A nanobody against a Caulobacter DUF736 domain-containing protein

The starting design was a nanobody (VHH) that sat with all three CDR loops against the strands and neighboring loops of its target, a DUF736 domain-containing protein from Caulobacter. None of these binders was made or tested; all structures and outcomes were computed. Numbering is sequential along each chain shown.

Target sequence: MTTIGAFTQDGEAYVGQLSTLSQEASLRLVPAQKSGERQPDYRLLKMLGEGAGYLDCGAGWKVDDDSSGALVNVKIDDPAWAAPIHARLMRGEDHVLPLVWIRRADPPASPPTSG

Starting design: QVQLVESGGGPVEAGGSLRLSCAASGRTFRIFLVAWFRQAPGKEREFLSVLFWLSGITSIADSVKGRFTMSRDPAKITVYLQMNGLKPEDTAVYYCAAMGWRNYRSVSDPGDYADWGQGTQVTVSS

Structure prediction before any mutation:
């Protein structure tokens, strides 16, 4: 697990920053209108700066069982990426909520087909 | 790098008020926290207040709670420290400082802040 960002709570939303080797972004998790049980609880927005608006770049789902300290499961995606980033927004100290990336294992290589 | 420039200091009579400003420039998108500290002669830097850059949430040290408030104008990339009921013991150089989230360990430790202004002198006469 790797911490890739930090957020603070802003009303019903969370605001924060992400930084990896290739990415830097200001992000907001804003409440979404939920129309079904599997719909996300949050939209993830990338803020473009000084009144320039935002881009939708993912979603978040509230964690029902918070025994692990997680608050929101976050999906971040870009059409240029081979796969989305999955992360968890965690409880923290001093109003600081870490965004933690959990590397998923690659699937095993498929064996050669005998046909 | 973030550049920080404080202003608004000066002489003031006891019981008076001052509003300090801290203008930020440069890589301001990297700011996670901004804080005000002060340093009186012969003393260590004292934490006064912190503002979380994106949310605007603030926290004030107990020693100045009720007299000092911190705020931000996002349009000007500027934070403020409003100081009321000033006392001679508030005489100090006042600094603003900024921190990115990767350096975060504590809001109140000056060693965790990477970028500092030059400071502005506040002198409170009795």
């Amino acid at each position: 697990m790797t911490t890739i960002g930090a957020f603070t709570q802003d009303g019903e939303a969370y605001v924060g920053q992400l930084s990896t080797l290739s990415q830097e972004a200001s992000l907001r998790l804003v409440p979404a209108q939920k129309s079904g049980e599997r719909q996300p609880d949050y939209r993830l927005l990338k803020m473009l700066g000084e009144g320039a608006g935002y881009l939708d770049c993912g979603a978040g789902w509230k964690v029902d069982d918070d025994s692990s300290g997680a608050l929101v499961n976050v999906k971040i995606d870009d059409p240029a990426w081979a796969a989305p980033i999955h992360a968890r927004l965690m409880r923290g100290e001093d109003h600081v909520l870490p965004l933690v990336w959990i590397r998923r294992a690659d699937p095993p290589a498929s064996p050669p087909t005998s046909g | 790098q973030v550049q920080l420039v404080e202003s608004g200091g000066g002489p003031v009579e006891a019981g008076g008020s001052l509003r300090l400003s801290c203008a930020a420039s440069g890589r301001t998108f990297r700011i996670f926290l901004v804080a005000w500290f002060r340093q009186a002669p012969g003393k260590e830097r004292e934490f006064l207040s912190v503002l979380f850059w994106l949310s605007g949430i603030t926290s004030i040290a107990d020693s100045v709670k009720g007299r000092f408030t911190m705020s931000r104008d996002p349009a000007k990339i500027t934070v403020y420290l409003q100081m009321n009921g000033l006392k001679p013991e508030d005489t100090a150089v006042y600094y603003c400082a900024a921190m990115g989230w990767r350096n975060y360990r504590s809001v109140s430790d000056p060693g965790d802040y990477a970028d500092w202004g030059q400071g502005t002198q506040v002198t409170v006469s009795s």

In CDR1, the backbones of Phe29 and Ile31 hydrogen-bonded to target Gln17, and Arg30 formed a salt bridge with target Glu24. Binder Phe32, Phe52, Leu54 and Trp101 lay against the strands, while Tyr104 and Val107 of CDR3 met the target loop around Asp94. This was the first working design.

The predicted effect of F32V on affinity was severely detrimental. Binder Phe32 had rested on target Ala6, Thr8 and Val96, and with valine the nanobody could not be placed reliably. The short side chain probably could not fill the space that the ring had occupied between strand and loop. Phe32 was kept.

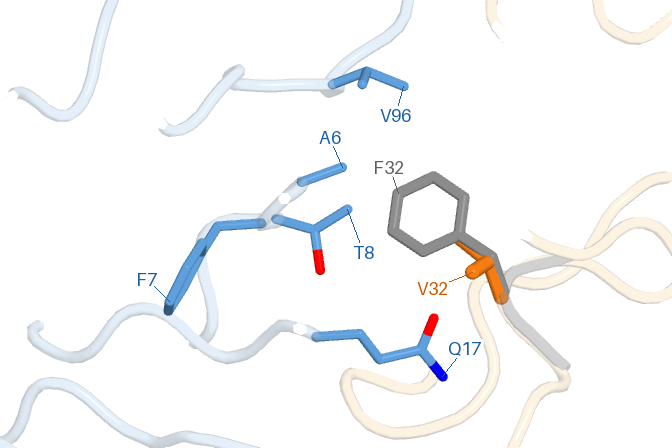
F32V is overlaid on the earlier pose near target Ala6, Thr8 and Val96, with the old side chain gray, the new one orange and target residues blue. Here and below, any dashes link polar atoms that lie close in one sampled model; the text counts only contacts that most of the models share.

Computationally, the binder carrying F29H bound comparably to the working design. His29 made the same backbone hydrogen bond to target Gln17 as phenylalanine had, suggesting that the main chain mattered more here than the type of ring. The change was not adopted.

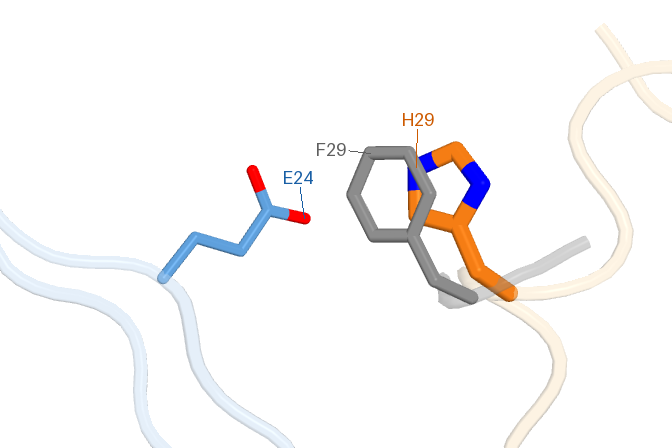
F29H is shown with target Glu24.

For L54M, the modelled verdict was neutral for binding. Binder Leu54 had touched target Val15, Gly16 and Gln17, and methionine kept Val15 and Gly16. A flexible hydrophobic side chain of similar size apparently covered this patch about as well. Leucine stayed.

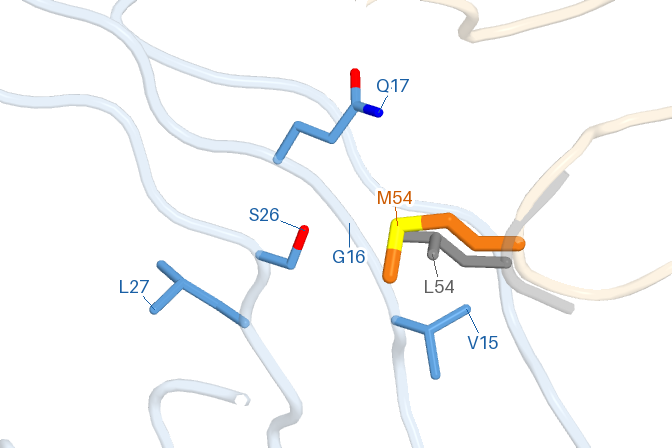
L54M is shown with target Val15, Gly16, Gln17 and Ser26.

I31K/R102Y/V107N amounted to a large downgrade in predicted binding. Previously, the backbone of binder Ile31 had bonded to target Gln17, Arg102 had bonded to the backbone of target Ser19, and Val107 had leaned on target Asp94. The new design had no dependable binding geometry, so the damage could not be traced to a particular change. All three were dropped.

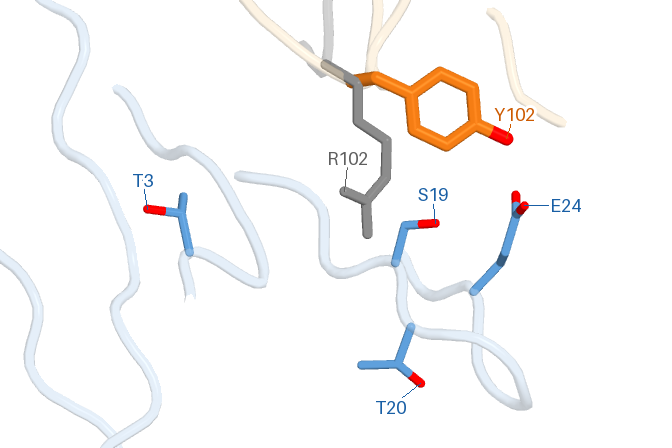
R102Y is overlaid on the earlier pose near target Thr3, Ser19, Thr20 and Glu24.

I31Q gave what was predicted to be a far worse binder. Ile31 had bonded to target Gln17 through its backbone, which glutamine could also supply, yet no convincing complex emerged. That contact did not explain the loss. The branched hydrophobic side chain may have helped hold CDR1 in shape, and it was retained.

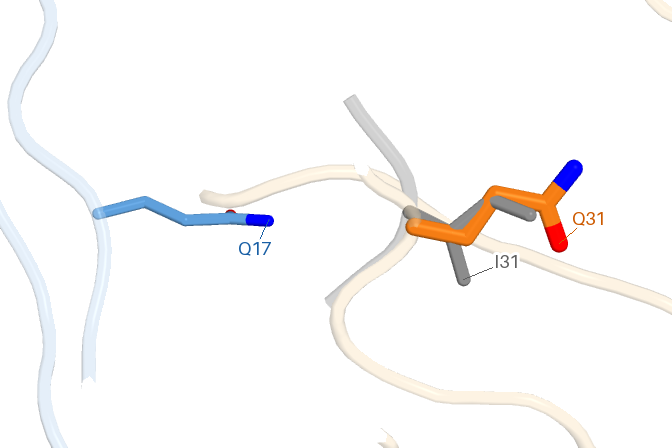
I31Q is overlaid on the earlier pose beside target Gln17.

The expected effect of F29Y/F52E/L54I on affinity was strongly detrimental. Binder Phe52 had nestled against target Thr8, His95 and Val96, while Phe29 and Leu54 met the strand bearing target Gln17. Afterward the binder's position was uncertain. Putting a charged glutamate in place of a packed ring was a plausible cause, though it was never tried alone. The set was discarded.

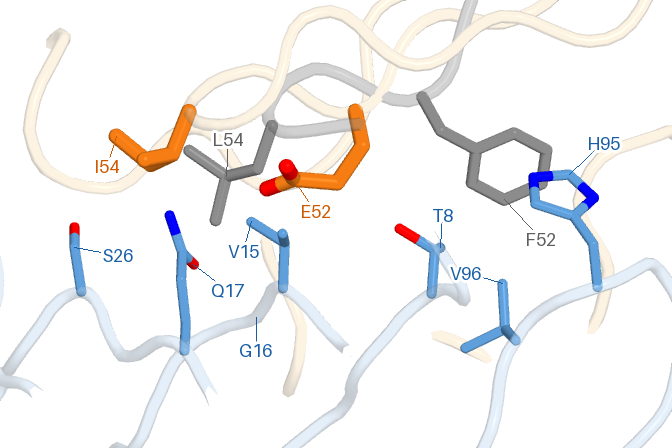
F52E/L54I is shown with target Thr8, Val15, Gln17, His95 and Val96.

In the calculations, the binder carrying F29R bound about as well as the working design. The backbone hydrogen bond to target Gln17 survived even this swap of a ring for a long, charged side chain, again pointing to a tolerant position. Phe29 remained.

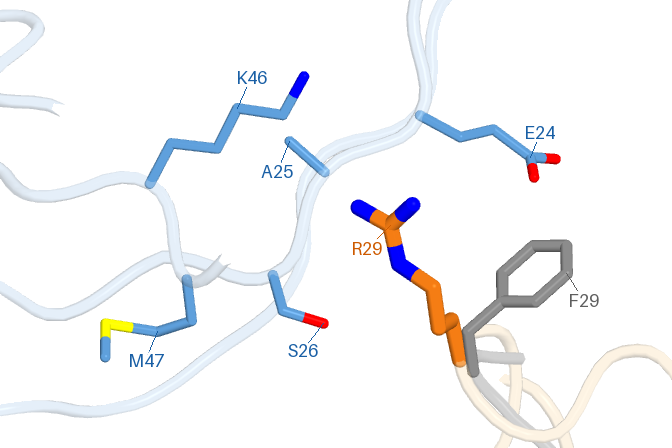
F29R is shown with target Glu24, Ala25, Ser26, Lys46 and Met47.

The computed verdict on S55Y/I57Y was heavily destabilizing for binding. Binder Ser55 had hydrogen-bonded to target Thr8 and touched Asp10, while Ile57 only grazed target Gln9 and His95. With the tyrosines, no trustworthy pose was found, perhaps because this edge of the site lacked room for both rings. Neither was kept.

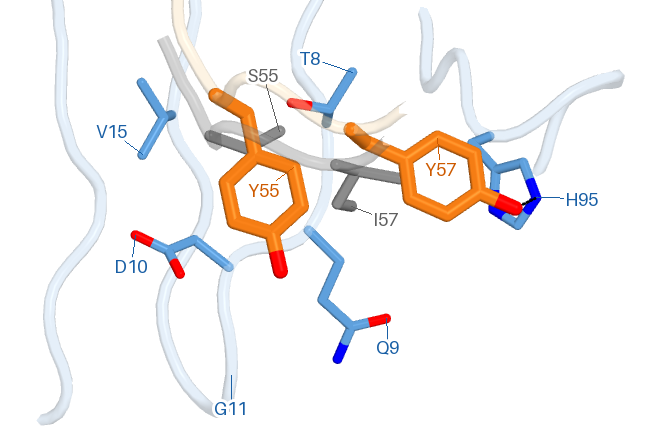
S55Y/I57Y is shown with target Thr8, Gln9, Asp10 and His95.

R30G/W101F/R105S was a downgrade to predicted binding. Binder Trp101 had spread across target Thr3 through Ala6, plus Gln17 and Ser19. Arg30 had paired with target Glu24, and Arg105 had no regular partner. The altered binder could not be positioned with confidence. A smaller ring, a missing salt bridge or a more flexible CDR1 could each have contributed, and the starting sequence remained the working design.

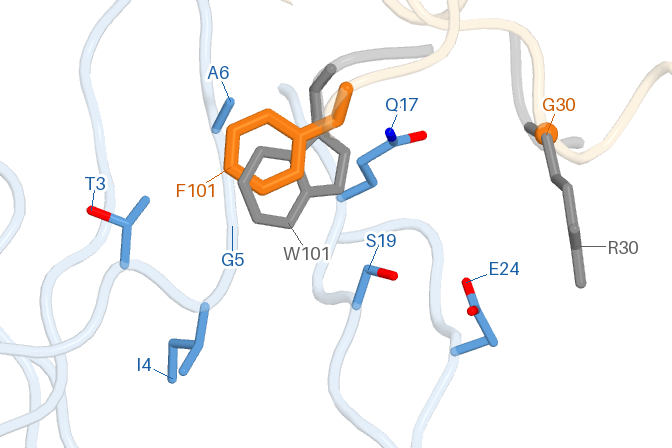
R30G/W101F is shown with target Thr3 through Ala6, Gln17, Ser19 and Glu24.

S59F/Y104F/V107T made a better binder, as modelled. Binder Ser59 had made no consistent contact, whereas Phe59 reached target His95. Phe104 gave up the tyrosine's hydrogen bond to target Asp94 but still lay against Asp94 and Val96, and Thr107 kept valine's packing on Asp94 while adding a backbone hydrogen bond to it. CDR2 also gained packing on target Asp10, Val15 and Ser26, although binder Ser55 lost its bond to target Thr8. The added aromatic contact may have helped, but no change was isolated. All three entered the working design.

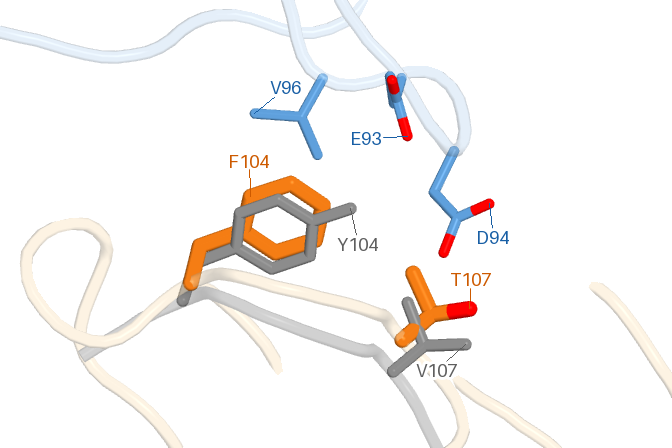
Y104F/V107T is shown with target Glu93, Asp94 and Val96.

The effect of F32S/F104I/S106N on computed affinity was sharply detrimental. Binder Phe32 had covered target Ala6 and Val96, Phe104 had covered target Asp94 and Val96, and Ser106 had just brushed Asp94. No reliable complex remained. Removing both rings from around Val96 was a likely cause, in line with the F32V result, and the changes were rejected.

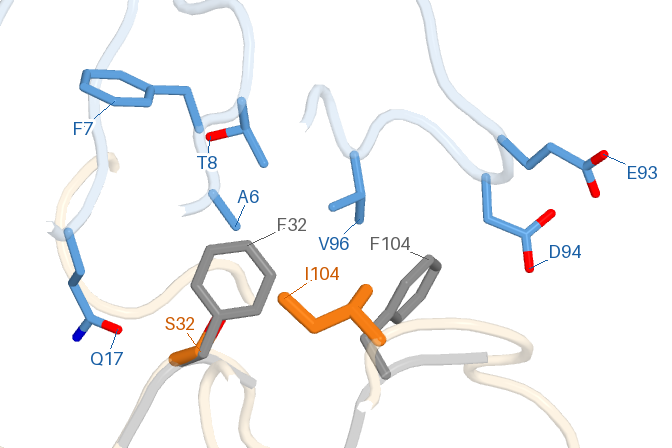
F32S/F104I is overlaid on the earlier pose near target Ala6, Thr8, Asp94 and Val96.

Computationally, the binder carrying I57H/D112S bound far more favorably than the working design. Binder Ile57 had merely rested against target Asp10, whereas His57 hydrogen-bonded to it, a more natural match for a carboxylate. Binder Leu54 lost contact with target Ser26, as did Ser55 with target Val15. Position 112 had no lasting target contact before or after, but removing its charge could have helped indirectly. Both changes were carried forward.

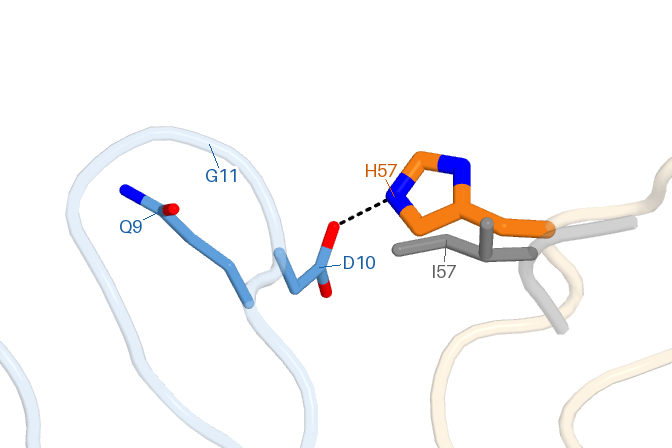
I57H is shown with target Gln9, Asp10 and Gly11.

For T107L, the predicted verdict was neutral for binding. Leucine still pressed on target Asp94 but lacked the backbone hydrogen bond seen with threonine. Either that bond was worth little or the larger side chain made up for it. Thr107 stayed.

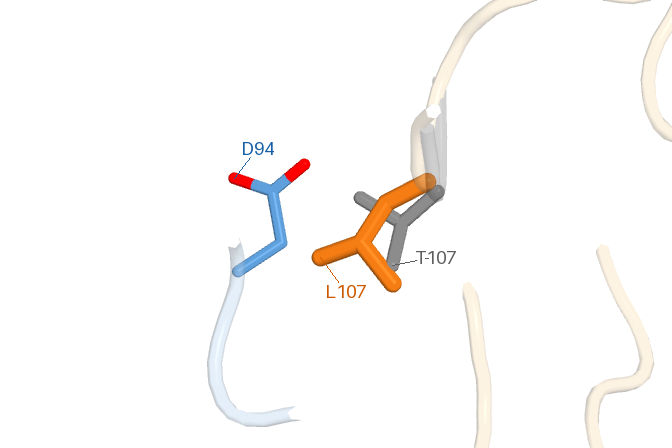
T107L is shown with target Asp94.

F104Y/T107Y counted as a downgrade to modelled binding. Binder Tyr104 stayed on target Val96 and traded packing on Asp94 for hydrogen bonds to Asp94 and the Glu93 backbone. Tyr107 touched Asp94 without threonine's backbone bond. Elsewhere, binder His57 gained a bond to the backbone of target Gln9, and Leu54 parted from target Gln17. The new bonds may not have repaid the added bulk or the cost of taking polar groups out of water. The pair was set aside.

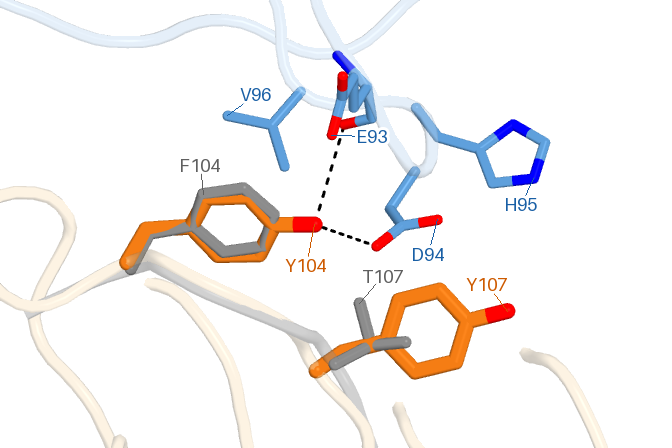
F104Y/T107Y is shown with target Glu93, Asp94, His95 and Val96.

I31P/L54I gave a much worse binder in the prediction. Pro31 kept the backbone bond to target Gln17, and Ile54 matched leucine's contacts with target Val15, Gly16 and Gln17. Binder His57 gained packing on target Asp10 and Ser106 bonded to target Asp94, but Phe29 lost its backbone bond to Gln17. Proline may have distorted CDR1, though a cost from Ile54 could not be excluded. Neither change was adopted.

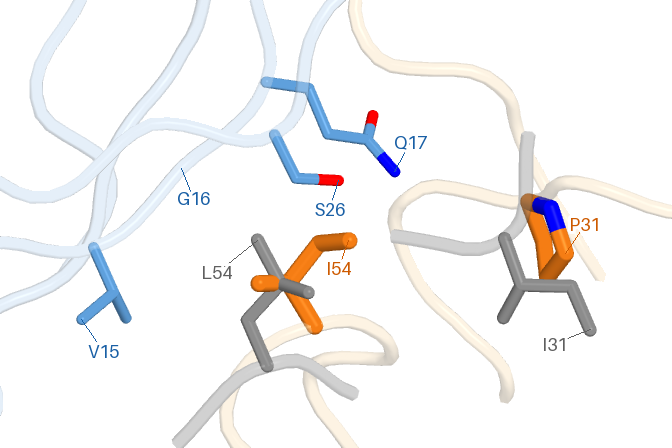
I31P/L54I is shown with target Val15, Gly16, Gln17 and Ser26.

The predicted effect of L33A on affinity was beneficial. Neither leucine nor alanine held a steady contact with the target, but neighboring binder Phe32 regained packing on target Thr8, while Arg30 lost its salt bridge to target Glu24. The smaller residue may have let CDR1 settle more comfortably against the strand. The change was kept.

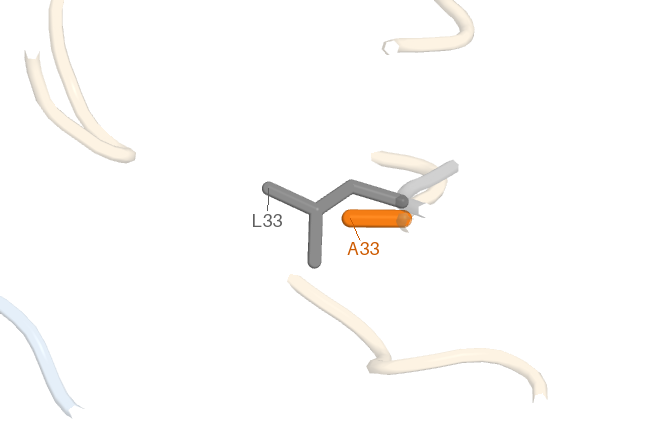
L33A is shown, with no target residue near enough to draw.

The best design overall carried L33A/I57H/S59F/Y104F/V107T/D112S. It was predicted to bind far better than the starting design, with a confidently modelled interface.

Final design: QVQLVESGGGPVEAGGSLRLSCAASGRTFRIFAVAWFRQAPGKEREFLSVLFWLSGHTFIADSVKGRFTMSRDPAKITVYLQMNGLKPEDTAVYYCAAMGWRNFRSTSDPGSYADWGQGTQVTVSS

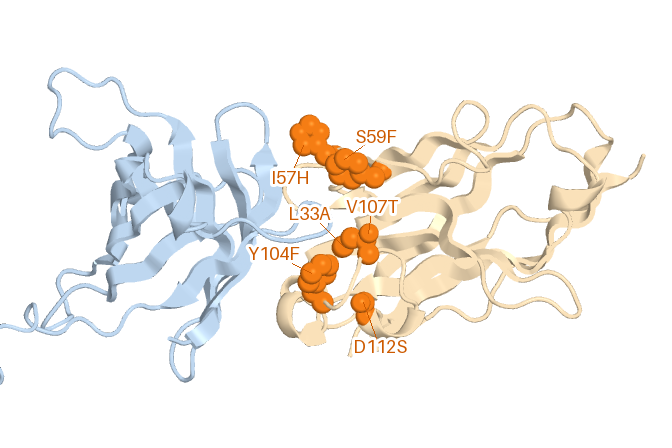
The whole final complex is shown with the target pale blue, the binder pale orange and the side chains that differ from the start as orange spheres.

Against this target, the predictions favored a largely aromatic binding face: Phe32 and Phe52 spanning target Thr8 and Val96, Trp101 across the strands, and Phe59 and Phe104 on the target loop from Asp94 to Val96. Of these, only Phe32 was probed alone. Around the rings, they favored a hydrogen-bonding histidine at binder position 57 facing target Asp10, which arrived together with Ser112, and a small residue at 33. Ile31 appeared worth preserving along with the CDR1 backbone bonds to target Gln17, and binder Arg102 retained its bond to the backbone of target Ser19. There was latitude at 29, at 54 for leucine or methionine, and at 107 for threonine or leucine, and the salt bridge to target Glu24 seemed dispensable. The predictions disfavored shrinking Phe32 or replacing Ile31 and, on the weaker evidence of combined changes, a negative charge at 52, a smaller ring at 101, and paired tyrosines at 55 and 57 or at 104 and 107.